The target is the metazoan ADP-ribose glycohydrolase OARD1: MASLLNEDPERSRITYVKGDLFACSKTDSLAHCISEDCRMGAGIAVLFKKKFGGVQELLNQQKKSGEVAVLKRDGRYIYYLITKKRASHKPTYENLRKSLEAMKSHCLKNGVTDLSMPRIGCGLDRLQWENVSVIIEEVFEATDIKITVYTL

The starting design is a 70-residue minibinder: ELSIEELKKLRKQFFSIIGLSFDDDDEENIKYFKKYLKSFKNGDREAFREYFYEASEEQLEKIIELAKQQ

Structure prediction before any mutation:
Amino acid sequence: MASLLNEDPERSRITYVKGDLFACSKTDSLAHCISEDCRMGAGIAVLFKKKFGGVQELLNQQKKSGEVAVLKRDGRYIYYLITKKRASHKPTYENLRKSLEAMKSHCLKNGVTDLSMPRIGCGLDRLQWENVSVIIEEVFEATDIKITVYTL
Amino acid sequence: ELSIEELKKLRKQFFSIIGLSFDDDDEENIKYFKKYLKSFKNGDREAFREYFYEASEEQLEKIIELAKQQ
């Protein structure tokens, strides 16, 4: 039975989908993490670079760790959470939280209601999804923004 | 340990398996690749998937096998 009565141990605004992130609804805005140098030389960032381009446009925004760079493509936004200074560095939970707050602010100002993303900051960047997902829930708590996380 | 030149060659080989030509010899990209190599050698399949996101299962198996030879 649903645990709506008094037990909601896993209530979450995050929906998980197993599949290709880029097969998401074409009206969803997208998010992923990169470094200040916008190298995008590994992982899913390679696909963002290939699909959306805009490396010089991102560099011109001069965003620092804890901020967000943004491209507008086909009527939606592509968010580049800046979580580390160099491609080879590790992100921090503090900078991830700050970047997520910046993205939230942009979403609210610009009417974004749906975000799709991978398990940001995890894997070889060594942030733990258990902790990242809590940060995402906290940052977006007071909003109606729906977040979908894609895993392969 | 692999030299910088060997790392550049290996990274190009891995990307060529998935049909990408990454001729960018940027030091930061090579440093980042090197960080993944230890996980690759330990058989961390999720690390391979994260680094080579668009690789098919067949392509990933080829990359994993090549990595084990290093």

The site combines a target helix, bearing the nonpolar I44, V46 and L47 and the basic K49 and K50, with loops that supply R39, G41 to G43, A87, S88, G123, L124, R126 and L152. At the start, binder Y53 lies against target G43, I44, L47 and L152, while binder Y51 rests on target A42 and forms a backbone hydrogen bond with G43. Binder Y32 covers target A42, A87 and S88, and binder Y36 and E50 meet the target loop at G123 and L124. Among the polar links, binder D26 forms a salt bridge with target R39, and binder R11 hydrogen-bonds to the backbone of target G41.

All structures and binding outcomes here are computed predictions, not measurements. Each variant is made from, and compared with, the best design so far, called the incumbent.

E54G is predicted to bind much more tightly and becomes the incumbent. The glutamate, in a binder loop, lay against target L47, whereas glycine only grazes target L152. Binder L20 now takes up target L47, binder F15 meets target V46, and binder E28 moves to target R39, leaving R86, S88 and the like-charged D37. Removing a carboxylate from a nonpolar surface, and perhaps freeing the loop backbone, plausibly lets better-suited side chains settle there.

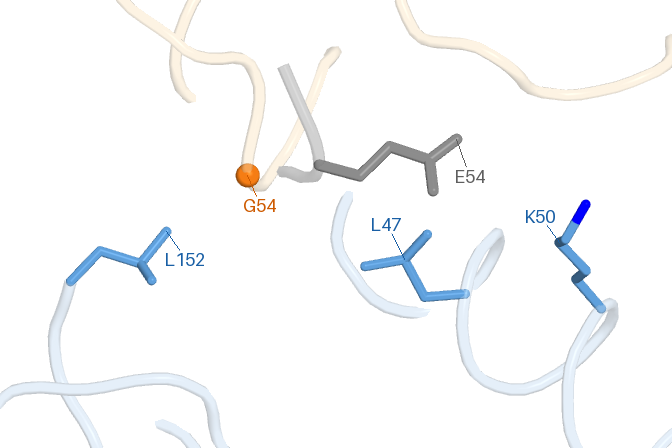
E54G, with the old side chain in gray, the new residue in orange, and target L47, K50 and L152 in blue. The close-ups each come from a single predicted structure, whose polar contacts are dashed; a bond that most other predictions lack is treated as absent in the text.

D24A/D26E is expected to hurt badly. In the incumbent, these two loop aspartates form salt bridges, D24 with target K49 and D26 with target R39. Alanine removes the first charge and glutamate carries the second one methylene farther out. The variant cannot be placed reliably on the target, and either substitution could be responsible.

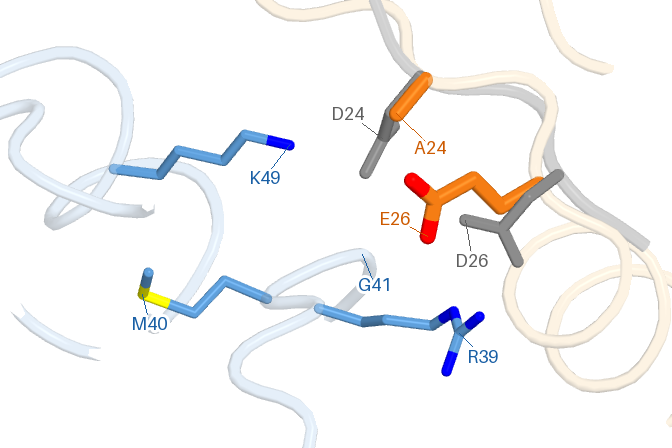
D24A/D26E laid onto the earlier design's pose, with target R39, M40, G41 and K49.

With Y36L/E50D, predicted binding is far weaker, and no dependable complex emerges. Binder Y36 had leaned on target L124, while binder E50 lay along target G123 and L124 and paired with R126. Both substitutions shorten side chains facing the same target loop, so lost reach is a possible cause, although this variant cannot tell their effects apart.

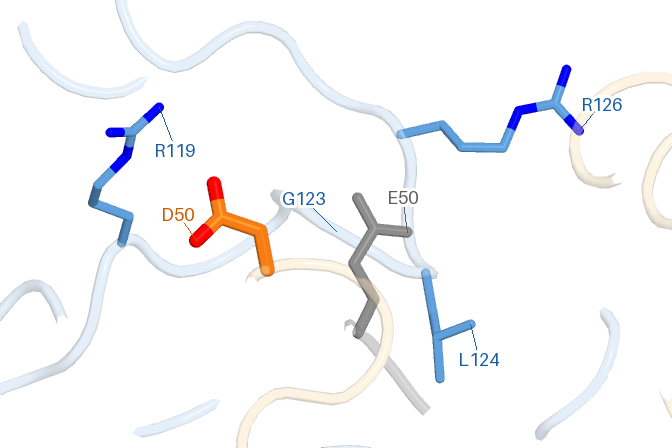
E50D beside target R119, G123, L124 and R126.

L20F/D24N is predicted to bind more weakly. Binder L20, a loop residue, touched target L47, and phenylalanine spreads over target V46, L47 and K50. Asparagine at binder position 24 gives up the salt bridge to target K49 for glancing contacts, while binder K35 gains a hydrogen bond to the backbone of target S88. The added contacts bring no net benefit, perhaps because the ring fits poorly or asparagine suits this loop less well.

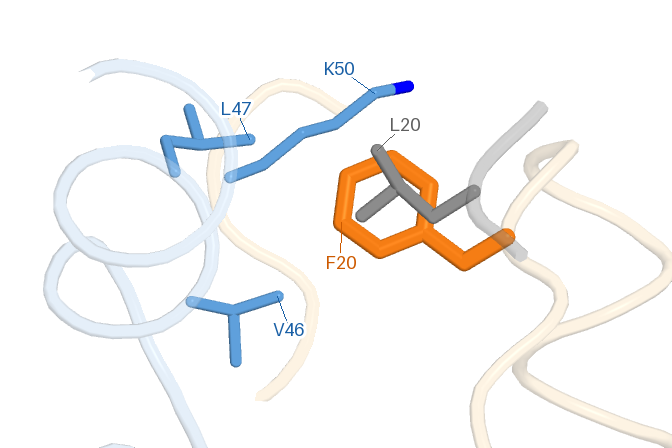
L20F with target V46, L47 and K50.

D24H/Y32F leaves predicted binding about the same, so the incumbent stays. Histidine loses the salt bridge to target K49 and finds no lasting partner. In the binder's second helix, F32 keeps the tyrosine's contacts with target A42 and S88 and adds L124. Binder Y51 also reaches target L124, while binder L20 leaves target L47. Neither the salt bridge nor the tyrosine hydroxyl seems indispensable, though gains and losses may be cancelling.

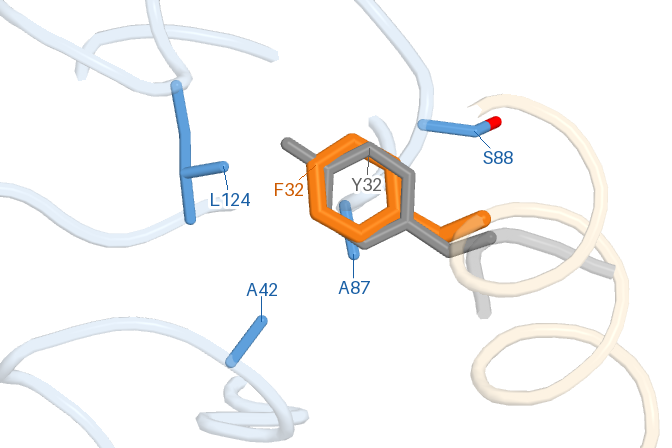
Y32F among target A42, A87, S88 and L124.

A large loss of binding is predicted for N29S/Y53F, whose position on the target is uncertain. Binder N29, in the second helix, only brushed target R39 and G41, whereas the loop residue Y53 was seated against target G43, I44, L47 and L152. That makes the missing tyrosine hydroxyl a reasonable suspect, but the serine may also contribute.

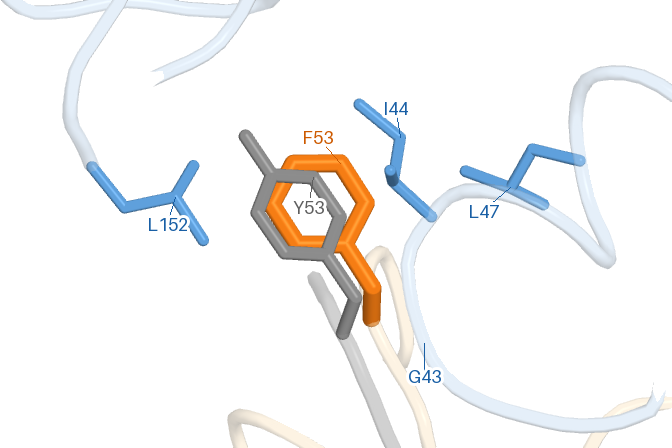
Y53F with target G43, I44, L47 and L152.

D23W/D26Q is expected to hurt greatly and yields no trustworthy bound structure. Binder D23 had no consistent target partner, but D26, in the same loop, lay against target R39 and paired with its charge. Glutamine can hydrogen-bond to arginine but cannot form a salt bridge. That loss may explain the result, or the bulky tryptophan may distort the loop.

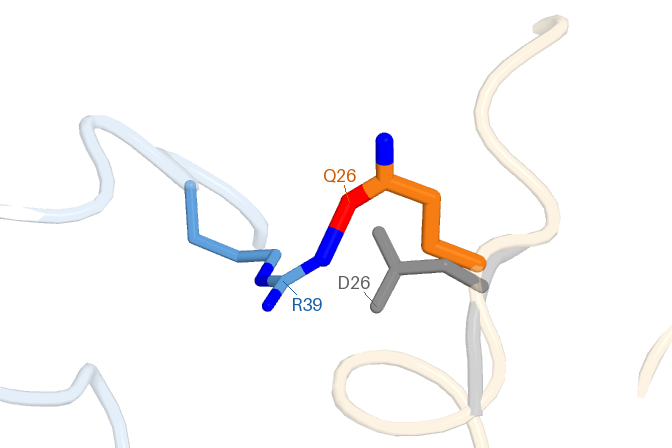
D26Q beside target R39.

L20I/E50D is expected to help, and both substitutions join E54G in the incumbent. Binder I20 touches target V46 as well as L47, and the backbone of the adjacent binder G19 gains a hydrogen bond to target K50. In the binder's third helix, D50 stays against target G123 and L124 but lacks the glutamate's salt bridge to R126. The contacts suggest that branched isoleucine fits the target helix well, although neither substitution is isolated. Since aspartate is acceptable here, Y36L becomes the likelier cause of the Y36L/E50D result.

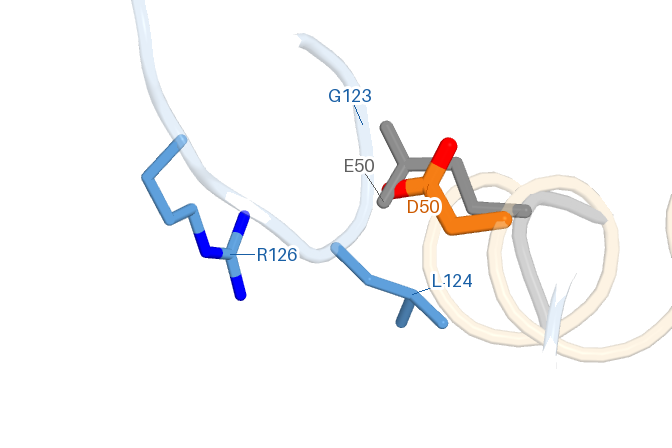
E50D with target G123, L124 and R126.

G19W/Y53R is predicted to bind far more weakly, with no reliable docking arrangement. Tryptophan replaces the flexible loop glycine whose backbone bonded to target K50. Arginine brings a charge to where the tyrosine ring covered target G43, I44, L47 and L152. Either a strained loop or a charge on this nonpolar patch could account for the loss.

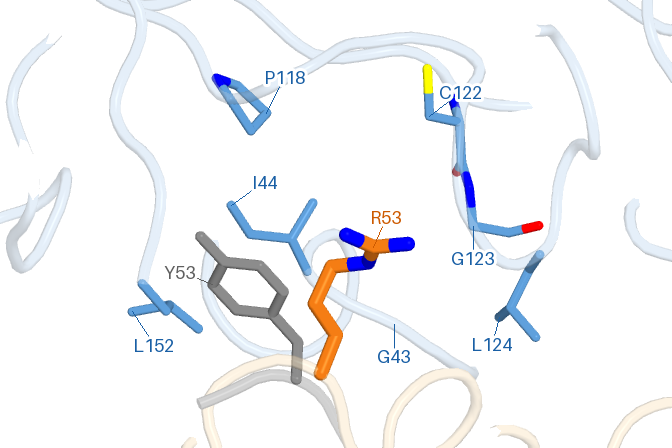
Y53R laid onto the earlier design's pose, with target residues including G43, I44, L124 and L152.

The single substitution E28M is expected to hurt. Both glutamate and methionine, at this position in the binder's second helix, lie against target R39. Because the contact survives while the charge disappears, the glutamate probably offers electrostatic attraction to the arginine that a nonpolar chain of similar length cannot supply.

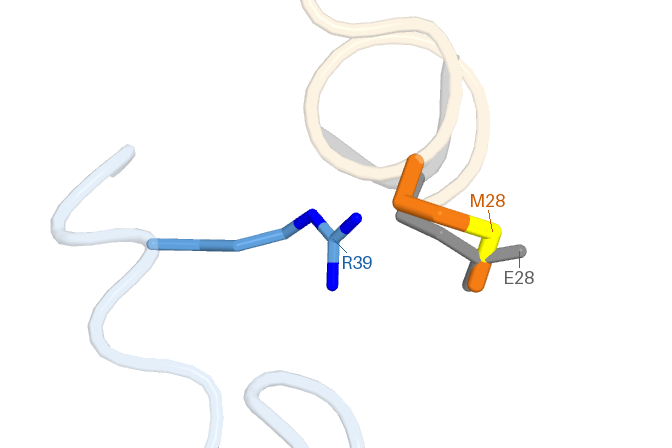
E28M next to target R39.

For K35Y, the prediction is much weaker binding. The lysine, also in the second helix, only skimmed target S88, and the tyrosine makes equally faint contact with target R126. The binder as a whole shifts, however: its G19 loses the hydrogen bond to target K50, and its E28 and N29 leave target R39. A peripheral residue can evidently influence how the rest of the interface sits.

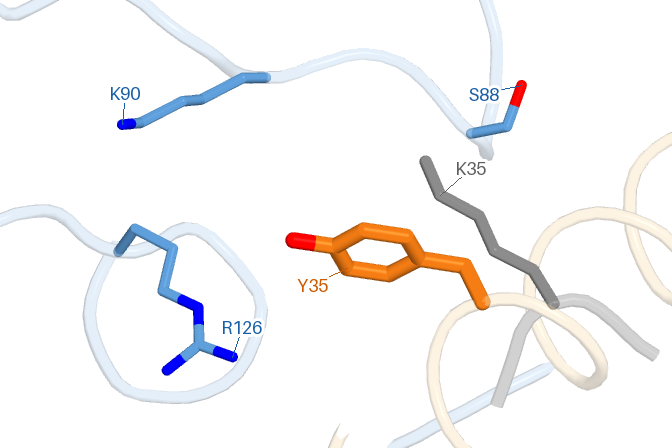
K35Y with target S88, K90 and R126.

I20D is expected to hurt severely, and the variant has no well-defined place on the target. The isoleucine covered target V46 and L47. Aspartate would have to shed water to sit on those hydrocarbon side chains, which offer it no hydrogen bonds in return. This single substitution supports the inference that binder position 20 needs a nonpolar residue.

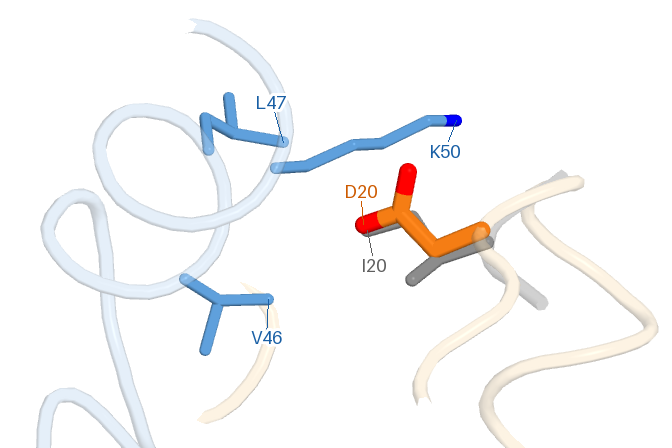
I20D laid onto the earlier design's pose, with target V46, L47 and K50.

D50N/Y53Q is predicted to bind much more weakly, and its bound geometry is unresolved. Asparagine removes the binder's negative charge beside target G123 and L124, near R126. Glutamine replaces the broad ring over target G43, I44, L47 and L152 with a narrower, polar chain. Suspicion again falls on losing binder Y53, though again it does not change alone.

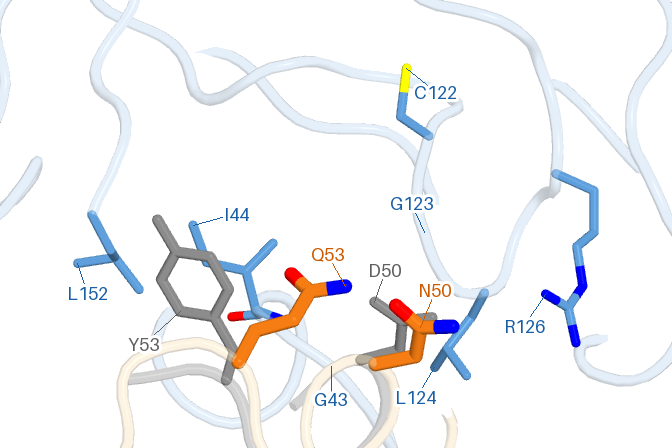
D50N/Y53Q laid onto the earlier design's pose, with target residues including G43, I44, G123, L124, R126 and L152.

Predicted binding falls steeply with D24L/E28M, which gives no credible complex. Binder D24 had paired with target K49, and binder E28 lay against target R39. E28M alone was less damaging, so leucine appears to add to the cost. Since D24H was tolerated alongside Y32F, the trouble may be a nonpolar residue in this loop, or the loss of two acids at once.

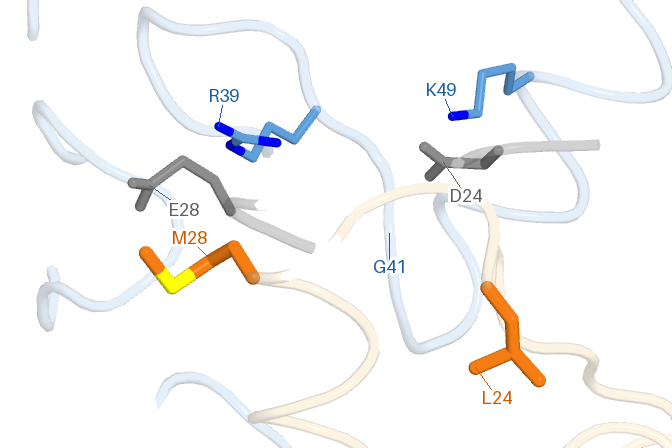
D24L/E28M with target R39, G41 and K49.

F15Q/D26E is expected to hurt a great deal, leaving the binder's placement in doubt. Glutamine removes the ring that the binder's first helix laid on target V46, and glutamate lengthens the acid paired with target R39. D26E has now appeared in two large predicted losses, hinting that this salt bridge depends on length, but its companion could be responsible each time.

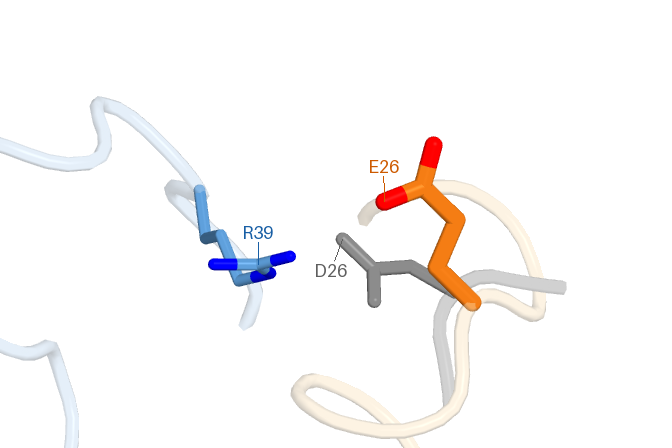
D26E laid onto the earlier design's pose, beside target R39.

F15R/D50E is predicted to bind far more weakly and cannot be docked with any certainty. Binder position 50, against target G123 and L124, merely returns to the glutamate that earlier incumbents carried. The likelier cause of so large a loss is therefore F15R, which puts a charged group where phenylalanine covered the nonpolar target V46.

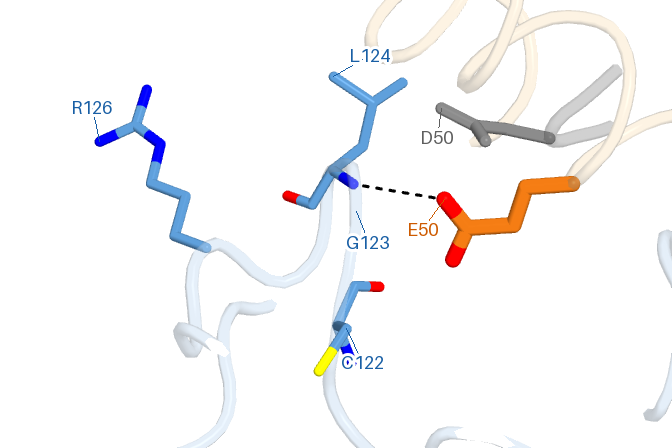
D50E with target C122, G123, L124 and R126.

Y36H/A47L is predicted to bind more tightly and becomes the incumbent. Histidine touches target L124 more lightly than tyrosine did. In the binder's third helix, A47 had no persistent target contact, and its leucine replacement just reaches target L124 and R126. The larger residue may compensate for the smaller one beside this target loop, but such faint contacts do not settle which substitution helps.

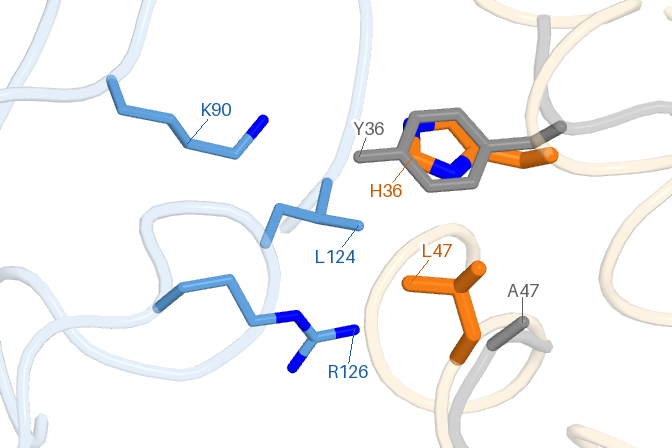
Y36H/A47L near target K90, L124 and R126.

L60I/I63M is expected to help, and both substitutions are kept. These positions lie in the binder's fourth helix and make no sustained contact with the target before or after the change. The contacts do not explain the gain, though altered packing within the binder is a possibility.

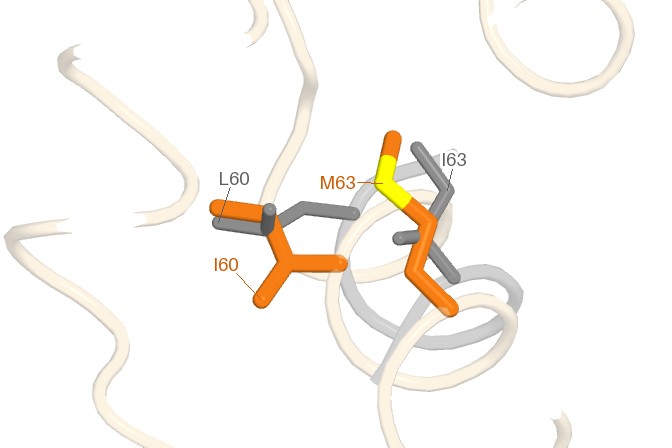
L60I/I63M, with no target residue close enough to be drawn.

The best design overall carries L20I/Y36H/A47L/E50D/E54G/L60I/I63M. Its interface is modelled with confidence, and it is predicted to bind much more tightly than the starting design.

Its sequence is: ELSIEELKKLRKQFFSIIGISFDDDDEENIKYFKKHLKSFKNGDRELFRDYFYGASEEQIEKMIELAKQQ

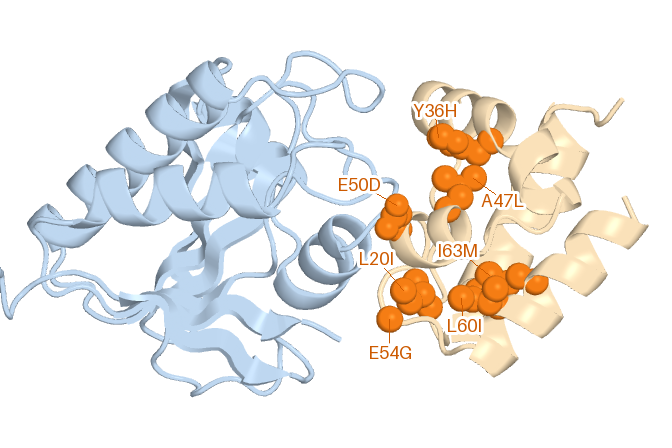
The whole final complex, with the target in pale blue, the binder in pale orange, and side chains that differ from the start as orange spheres.

The predictions favor a binder that covers the nonpolar face of the target helix with nonpolar side chains: binder F15 on target V46, binder I20 on target V46 and L47, and binder Y53 across target G43, I44, L47 and L152. Glycine is strongly preferred to glutamate at binder position 54. Binder Y51 and an aromatic residue at position 32 cover target A42, while binder R11 and the Y51 backbone hydrogen-bond to the target backbone at G41 and G43, respectively.

Around this center, the predictions favor acids facing the target's basic residues. Binder D26 and E28 meet target R39, supported by binder N29. Binder D50 lies on target G123 and L124 and, in the final complex, pairs with target R126. Binder D24 pairs with target K49, although that link appears replaceable in at least one setting.

The clearest things to avoid, each shown by a single substitution, are an acid at binder position 20 or 54, methionine in place of E28, and tyrosine in place of K35. Binder F15, D26 and Y53 are also best retained: every variant that alters one is predicted to bind far more weakly, though always in company with a second substitution.